Interviewer: The target is a nucleotidyltransferase domain-containing protein from Synergistales.

Target sequence: MRMDHTKDFLLDIRKAVDAVLKSGLDIEAIYLFGSYAYGEPNEASDIDLYVVLSDDSKSQIRAIDAMEKIGMEIFKSDVYNVEILAGFADDFLSRTSLPTIEKTISDKGVVLYERSA

Starting minibinder: PPFSKKKLKELLKAEDYDKVVEYLSKAFGTDNKDEIIAELAKHMNKPSEIGAVLYLAKILKNQ

Predicted complex (target, then binder):
Amino acid sequence: MRMDHTKDFLLDIRKAVDAVLKSGLDIEAIYLFGSYAYGEPNEASDIDLYVVLSDDSKSQIRAIDAMEKIGMEIFKSDVYNVEILAGFADDFLSRTSLPTIEKTISDKGVVLYERSA
Amino acid sequence: PPFSKKKLKELLKAEDYDKVVEYLSKAFGTDNKDEIIAELAKHMNKPSEIGAVLYLAKILKNQ
């Protein structure tokens, strides 16, 4: 059986989360979604992360600029096959009222990081 | 020297963007920053890499 894929996956997830946190962005949460969270991943599957940004940072950075900065940190980390989405907390919440990826993440995503209150 | 993602990552970790430009200029044969980014995008076209290329382009415009 291919148990080594599971070990590589967990290490890569940890590296990816660490890279996101090293970006210096104001992050409230990081969710794992897609096949690694609620599907059947294979060697071609991407690690899909959704980064929830604090609303306090809206005046300082756009979500697309945050995604680019995270992309640089992921590239530096030697983690491969990672897809990053980002959104501010109020946008994330509002999108869960529709049949969106955010709704699926809210219902089925795995919390990888959450800011302490 | 031919372009290497490994070498680029090393330079980016050091955040020495003058050396990044120098390295890429030699690897791609141009001193034009827009041409450097365009050529880099051909080598770093995976979804996980596109953000890095765009981030670097913004940094180089500010130098």

Designer: All structures and changes in binding here are computed predictions, not laboratory measurements.

Interviewer: True or false: the binder edit L12A changes predicted binding very little.

Designer: False; predicted binding deteriorates. L12, in helix 1, rests against the target's M72, F75 and K76. Alanine gives up that packing and makes a backbone hydrogen bond to K76. Although new contacts appear elsewhere, it is probably too short to cover this largely hydrophobic patch. The starting design remains the parent sequence.

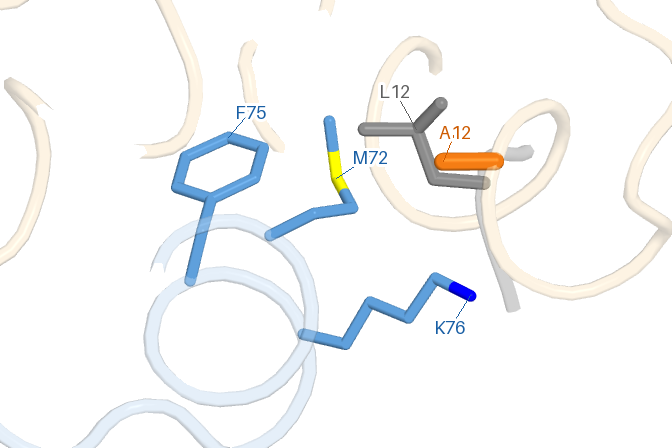
L12A beside target M72, F75 and K76, with the old side chain gray, the new one orange and target residues blue. The close-ups each come from a single predicted structure, whose polar contacts are dashed; the text goes by what most predictions agree on, which may be fewer bonds.

Interviewer: Choose one label for the mutant with L8R, E15D, E49L and A52T: beneficial, detrimental or neutral.

Designer: Detrimental, and strongly so in the prediction. In the parent sequence, L8 and A52 meet the target's F75, E49 grazes it, and loop residue E15 forms a salt bridge with target K76. The mutant cannot be placed reliably. Added charge and polarity around the F75 ring may be unfavorable, but no edit is isolated, and none is kept.

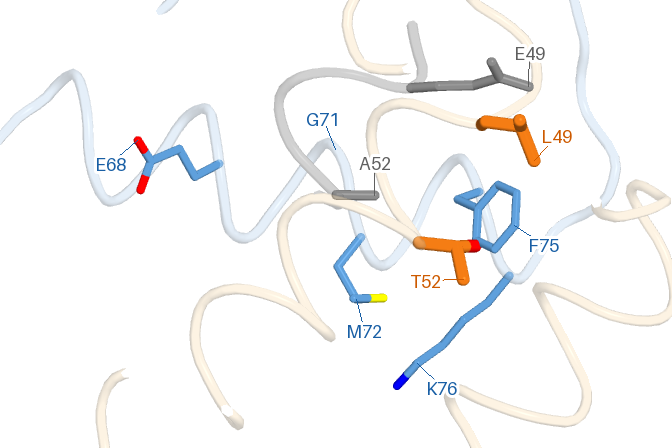
A52T and E49L laid onto the earlier design's pose, with target E68, G71, M72, F75 and K76.

Interviewer: Would L8I, S48W, E49K and L54Q make the binder better?

Designer: Probably not; modelled binding looks far worse, so they are dropped. Beforehand, binder L8 and L54 lie against target F75 and E68, respectively, while S48 and E49 in helix 4 only skim the surface. Afterward, there is no trustworthy arrangement of the complex to show which edit does the damage.

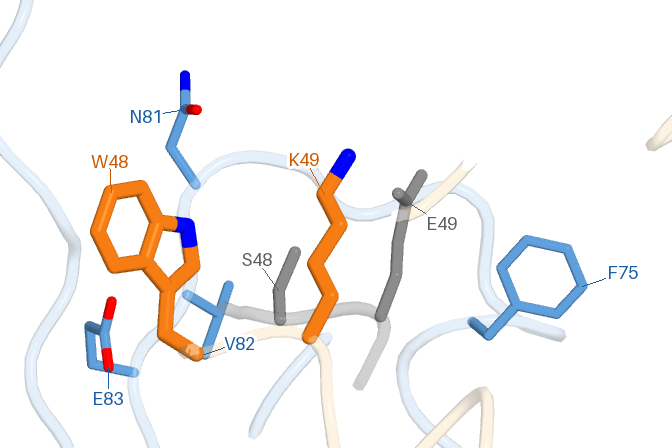
S48W and E49K laid onto the earlier design's pose, with target F75, N81, V82 and E83.

Interviewer: Is this binder improved by P47V with E49L?

Designer: It appears not; predicted binding worsens sharply. The binder's P47 originally sits against target E83, with E49 just reaching F75, but the mutant's position is uncertain. Losing proline's rigidity or glutamate's charge early in helix 4 could be responsible. The parent sequence stays.

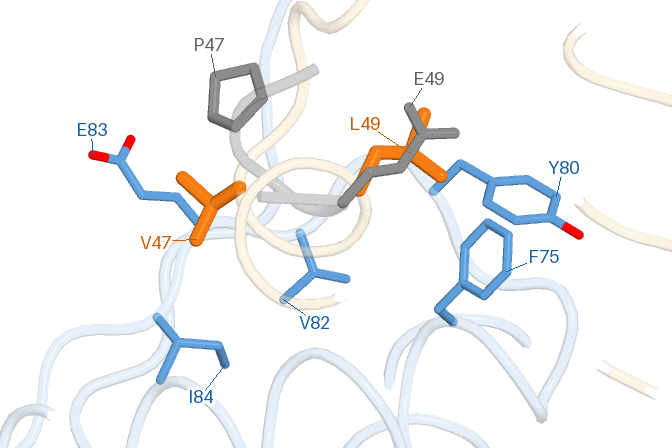
P47V and E49L with target F75, Y80, V82, E83 and I84.

Interviewer: Does the binder bind the target better with L12M?

Designer: No, it is predicted to bind much worse, and leucine stays. Its fit against target M72, F75 and K76 gives way to a complex with no dependable placement. Methionine is also hydrophobic, so the site may depend on leucine's compact, branched shape.

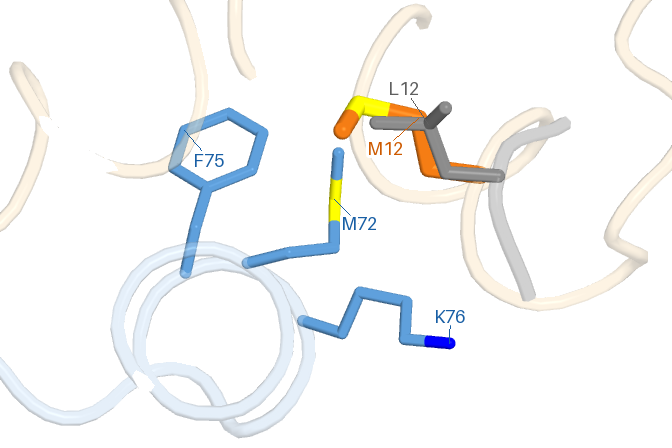
L12M with target M72, F75 and K76.

Interviewer: True or false: compared with the parent sequence, A52I changes binding very little.

Designer: False; computed binding deteriorates badly. A52, in helix 4, tucks its methyl group against target M72 and F75. With isoleucine, no convincing docking emerges, which suggests there is too little room for a larger, branched side chain. Alanine is retained.

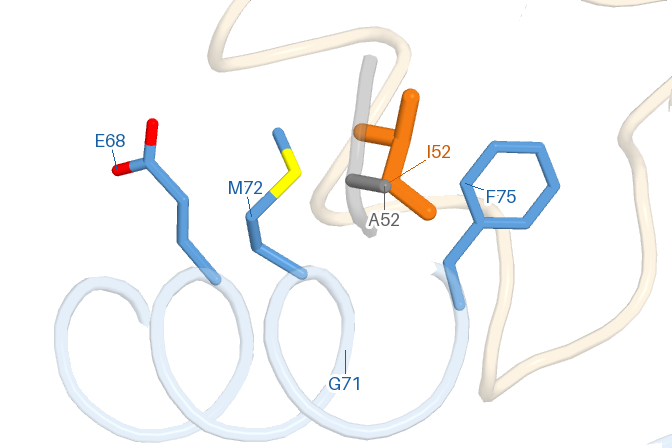
A52I with target E68, G71, M72 and F75.

Interviewer: Which label suits K26E with S48P: beneficial, detrimental or neutral?

Designer: Beneficial, according to the prediction, and this mutant becomes the parent sequence. Position 26, in helix 2, has no consistent target contact before or after. At 48, serine only brushes target G71 and V82, whereas proline settles against I74 and Y80. The binder's K46 also gains contact with Y80. Proline's nonpolar ring plausibly suits both those neighbors and its place near the start of a helix.

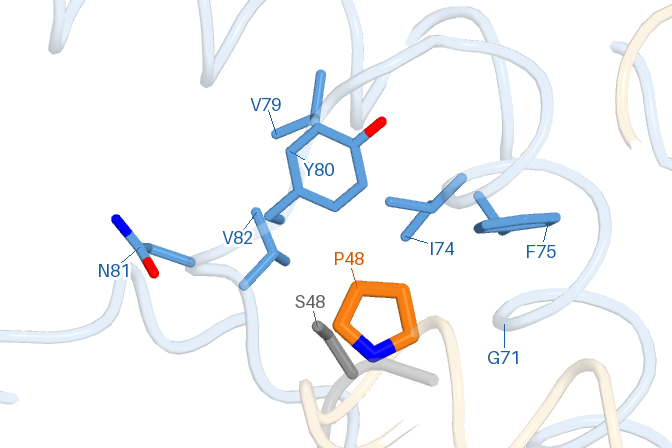
S48P with target residues including G71, I74, Y80 and V82.

Interviewer: Would K46R and G51V make the binder better?

Designer: Probably not; the prediction looks far worse, and neither is kept. Binder K46, in a loop, leans on target Y80, while G51 in helix 4 scarcely reaches E68 and M72. The mutant has no reliable bound position, so its contacts cannot tell us which larger side chain is at fault.

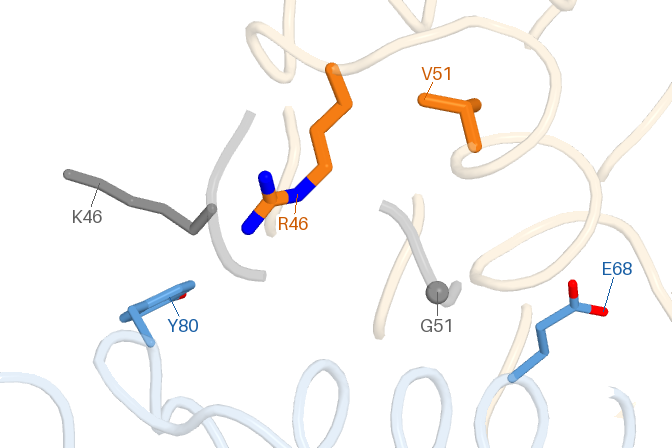
K46R and G51V laid onto the earlier design's pose, with target E68 and Y80.

Interviewer: Is the binder improved by the reversion P48S?

Designer: It appears not; modelled binding worsens greatly. Serine loses proline's packing against target I74 and Y80 and only grazes N81, V82 and E83. Binder K46 and E49 also lose their hold on Y80 and F75, respectively. Since the binder still carries E26, this points to proline as the source of the earlier gain. P48 stays.

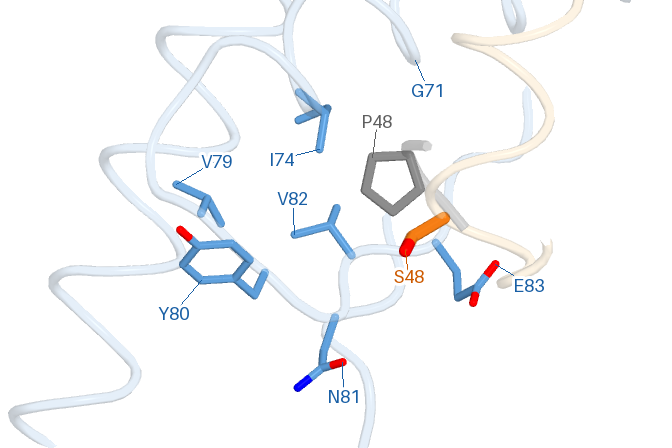
P48S with target residues including I74, Y80, N81, V82 and E83.

Interviewer: True or false: K9V, K13R, G51N and Y55K together change binding very little.

Designer: True, as predicted, so the parent sequence is unchanged. In helix 1, V9 loses lysine's salt bridge to target D78 and hydrogen bond to Y80, but R13 forms its own bridge to D78 and bonds to the K76 backbone. In helix 4, N51 gains packing against target E68 and G71, while K55 loses tyrosine's contact with K69. Gains and losses may cancel.

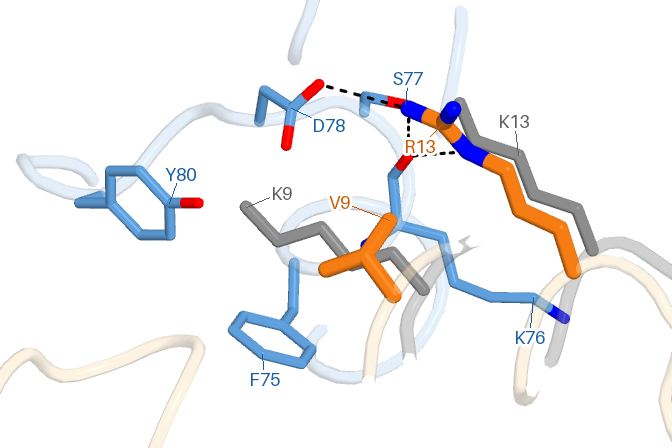
K9V and K13R with target F75, K76, S77, D78 and Y80.

Interviewer: Choose a label for K9R: beneficial, detrimental or neutral.

Designer: Beneficial; predicted binding improves, and R9 joins the parent sequence. Arginine preserves lysine's interactions with target F75, D78 and Y80, then adds packing against K76 and a hydrogen bond to the F75 backbone. Its broad guanidinium group probably serves several polar partners more easily than lysine's amine does.

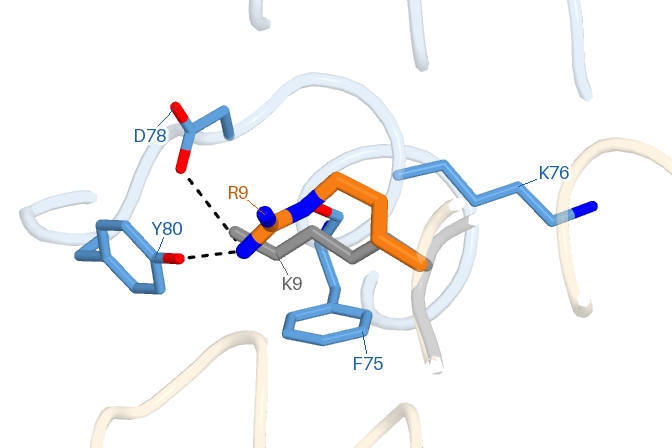
K9R with target F75, K76, D78 and Y80.

Interviewer: Would L12A with Y55F make the binder better?

Designer: Probably not; computed binding looks far worse, and both are discarded. F55 keeps tyrosine's contacts with target E68, K69 and M72, but A12 no longer reaches M72 or F75. Binder K46 and P48 also come away from target Y80. L12A is a suspect, given its earlier result, though losing the tyrosine hydroxyl may contribute.

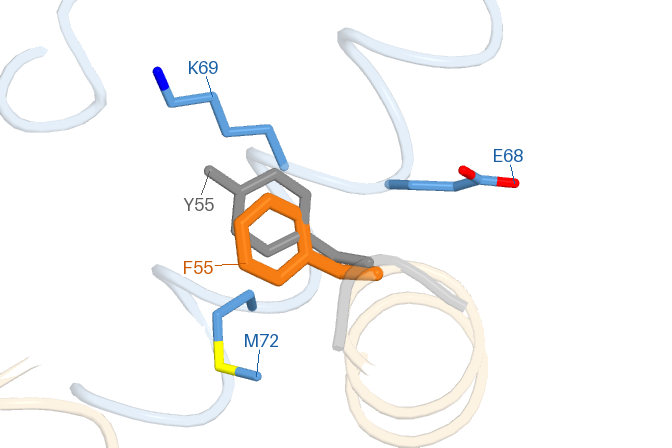
Y55F with target E68, K69 and M72.

Interviewer: Is this binder improved by R9P?

Designer: It appears not; predicted binding worsens, so R9 remains. Proline still touches target F75, K76 and D78, but makes neither arginine's salt bridge nor its hydrogen bonds. It also lacks a backbone amide hydrogen and may strain helix 1.

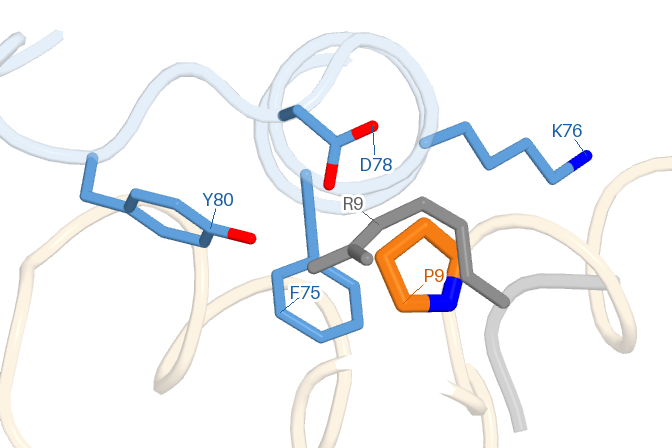
R9P with target F75, K76, D78 and Y80.

Interviewer: Does the binder bind better with E49K?

Designer: No, much worse in the prediction, and glutamate stays. In the parent sequence, E49 lies against target F75 and Y80. Lysine keeps only Y80, and binder K46 loses its contact with that ring. The reversed charge might repel K46 and unsettle the start of helix 4.

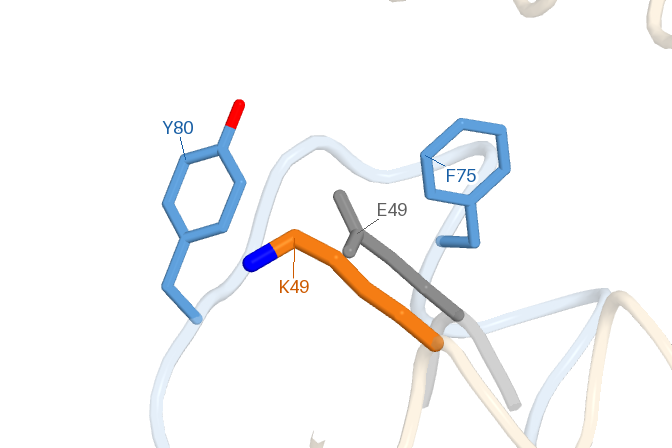
E49K with target F75 and Y80.

Interviewer: True or false: on the current parent sequence, L12M changes binding very little.

Designer: False; modelled binding again deteriorates steeply, and L12 is kept. This time methionine reaches the same target residues as leucine, M72, F75 and K76. Binder Y55 loses target E68, while P48 gains F75. These modest shifts do not explain so large a drop.

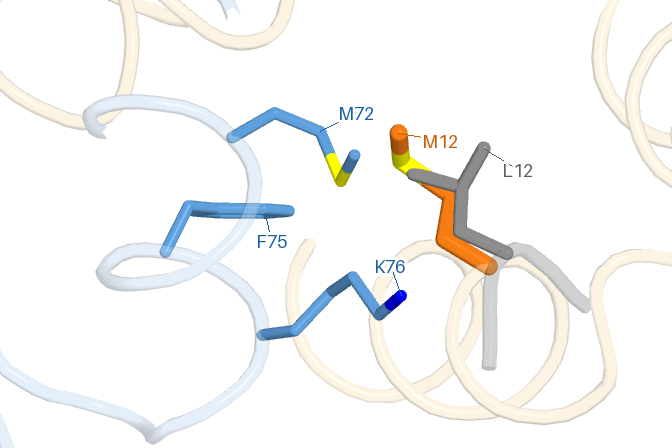
L12M beside target M72, F75 and K76.

Interviewer: Is Y55K on its own beneficial, detrimental or neutral?

Designer: Detrimental, by a wide predicted margin, so it is dropped. Tyrosine spans target E68, K69 and M72, whereas lysine touches only M72. A broad ring seems to cover this stretch of target helix better. The same edit appeared in the neutral mutant, where the accompanying changes may have compensated.

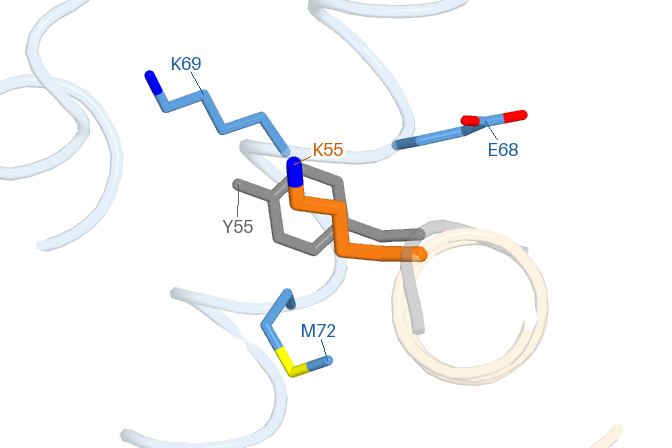
Y55K with target E68, K69 and M72.

Interviewer: Would R9M, P47R, G51F and Y55W make the binder better?

Designer: Probably, yes; predicted binding improves, and all four are carried forward. M9 keeps the packing against target F75, K76 and D78 but gives up arginine's polar bonds. R47 adds a salt bridge to target E83. F51 reaches target M67, E68, G71 and I84, where glycine offered almost nothing, and W55 extends tyrosine's coverage to D65. Binder K46 gains a hydrogen bond to target N81, while M44 leaves F75. The gains along helix 4 may outweigh the losses, but no single edit can take the credit.

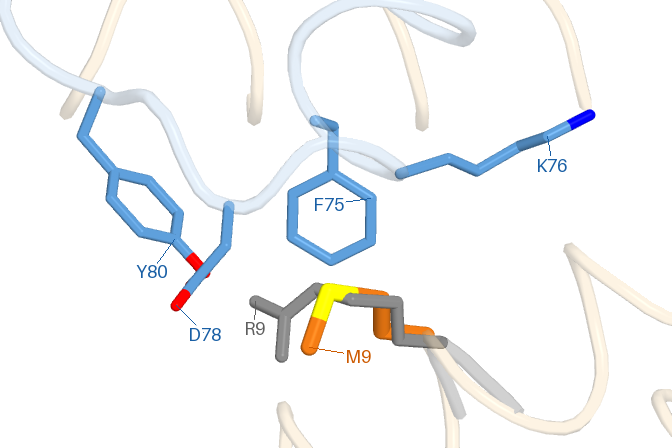
R9M with target F75, K76, D78 and Y80.

Interviewer: Which design is best overall?

Designer: That mutant, which carries K9M, K26E, P47R, S48P, G51F and Y55W relative to the start. Its interface is modelled with confidence, and it is predicted to bind far better than the starting design.

Final sequence: PPFSKKKLMELLKAEDYDKVVEYLSEAFGTDNKDEIIAELAKHMNKRPEIFAVLWLAKILKNQ

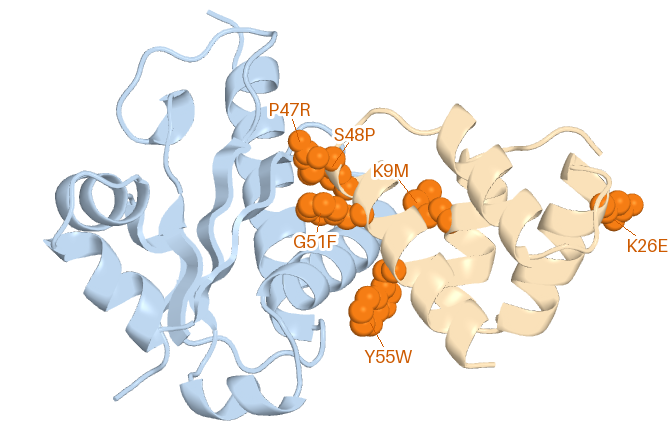
The whole final complex, with the target pale blue, the binder pale orange and side chains that differ from the start as orange spheres.

Interviewer: What does this target want from a binder?

Designer: The predictions favor a closely fitted hydrophobic center over target M72 and F75, supplied by binder L8, L12 and a small A52. Beside it, they favor proline at 48 against target I74 and Y80, and glutamate at 49 against F75 and Y80.

The best design also has large aromatic rings at 51 and 55 along the target helix, and arginine at 47 facing target E83, although these arrived together. At binder position 9, arginine beats lysine and proline, while methionine works in the final combination. Binder E15 forms a salt bridge with target K76, as binder K58 does with D65 and E68, though neither is varied alone.

The predictions argue against alanine or methionine at 12, isoleucine at 52, serine at 48, lysine at 49, proline at 9, and lysine as a lone replacement for the ring at 55. Extra bulk appears useful where it reaches uncovered target surface, while the center favors the shapes that already fit.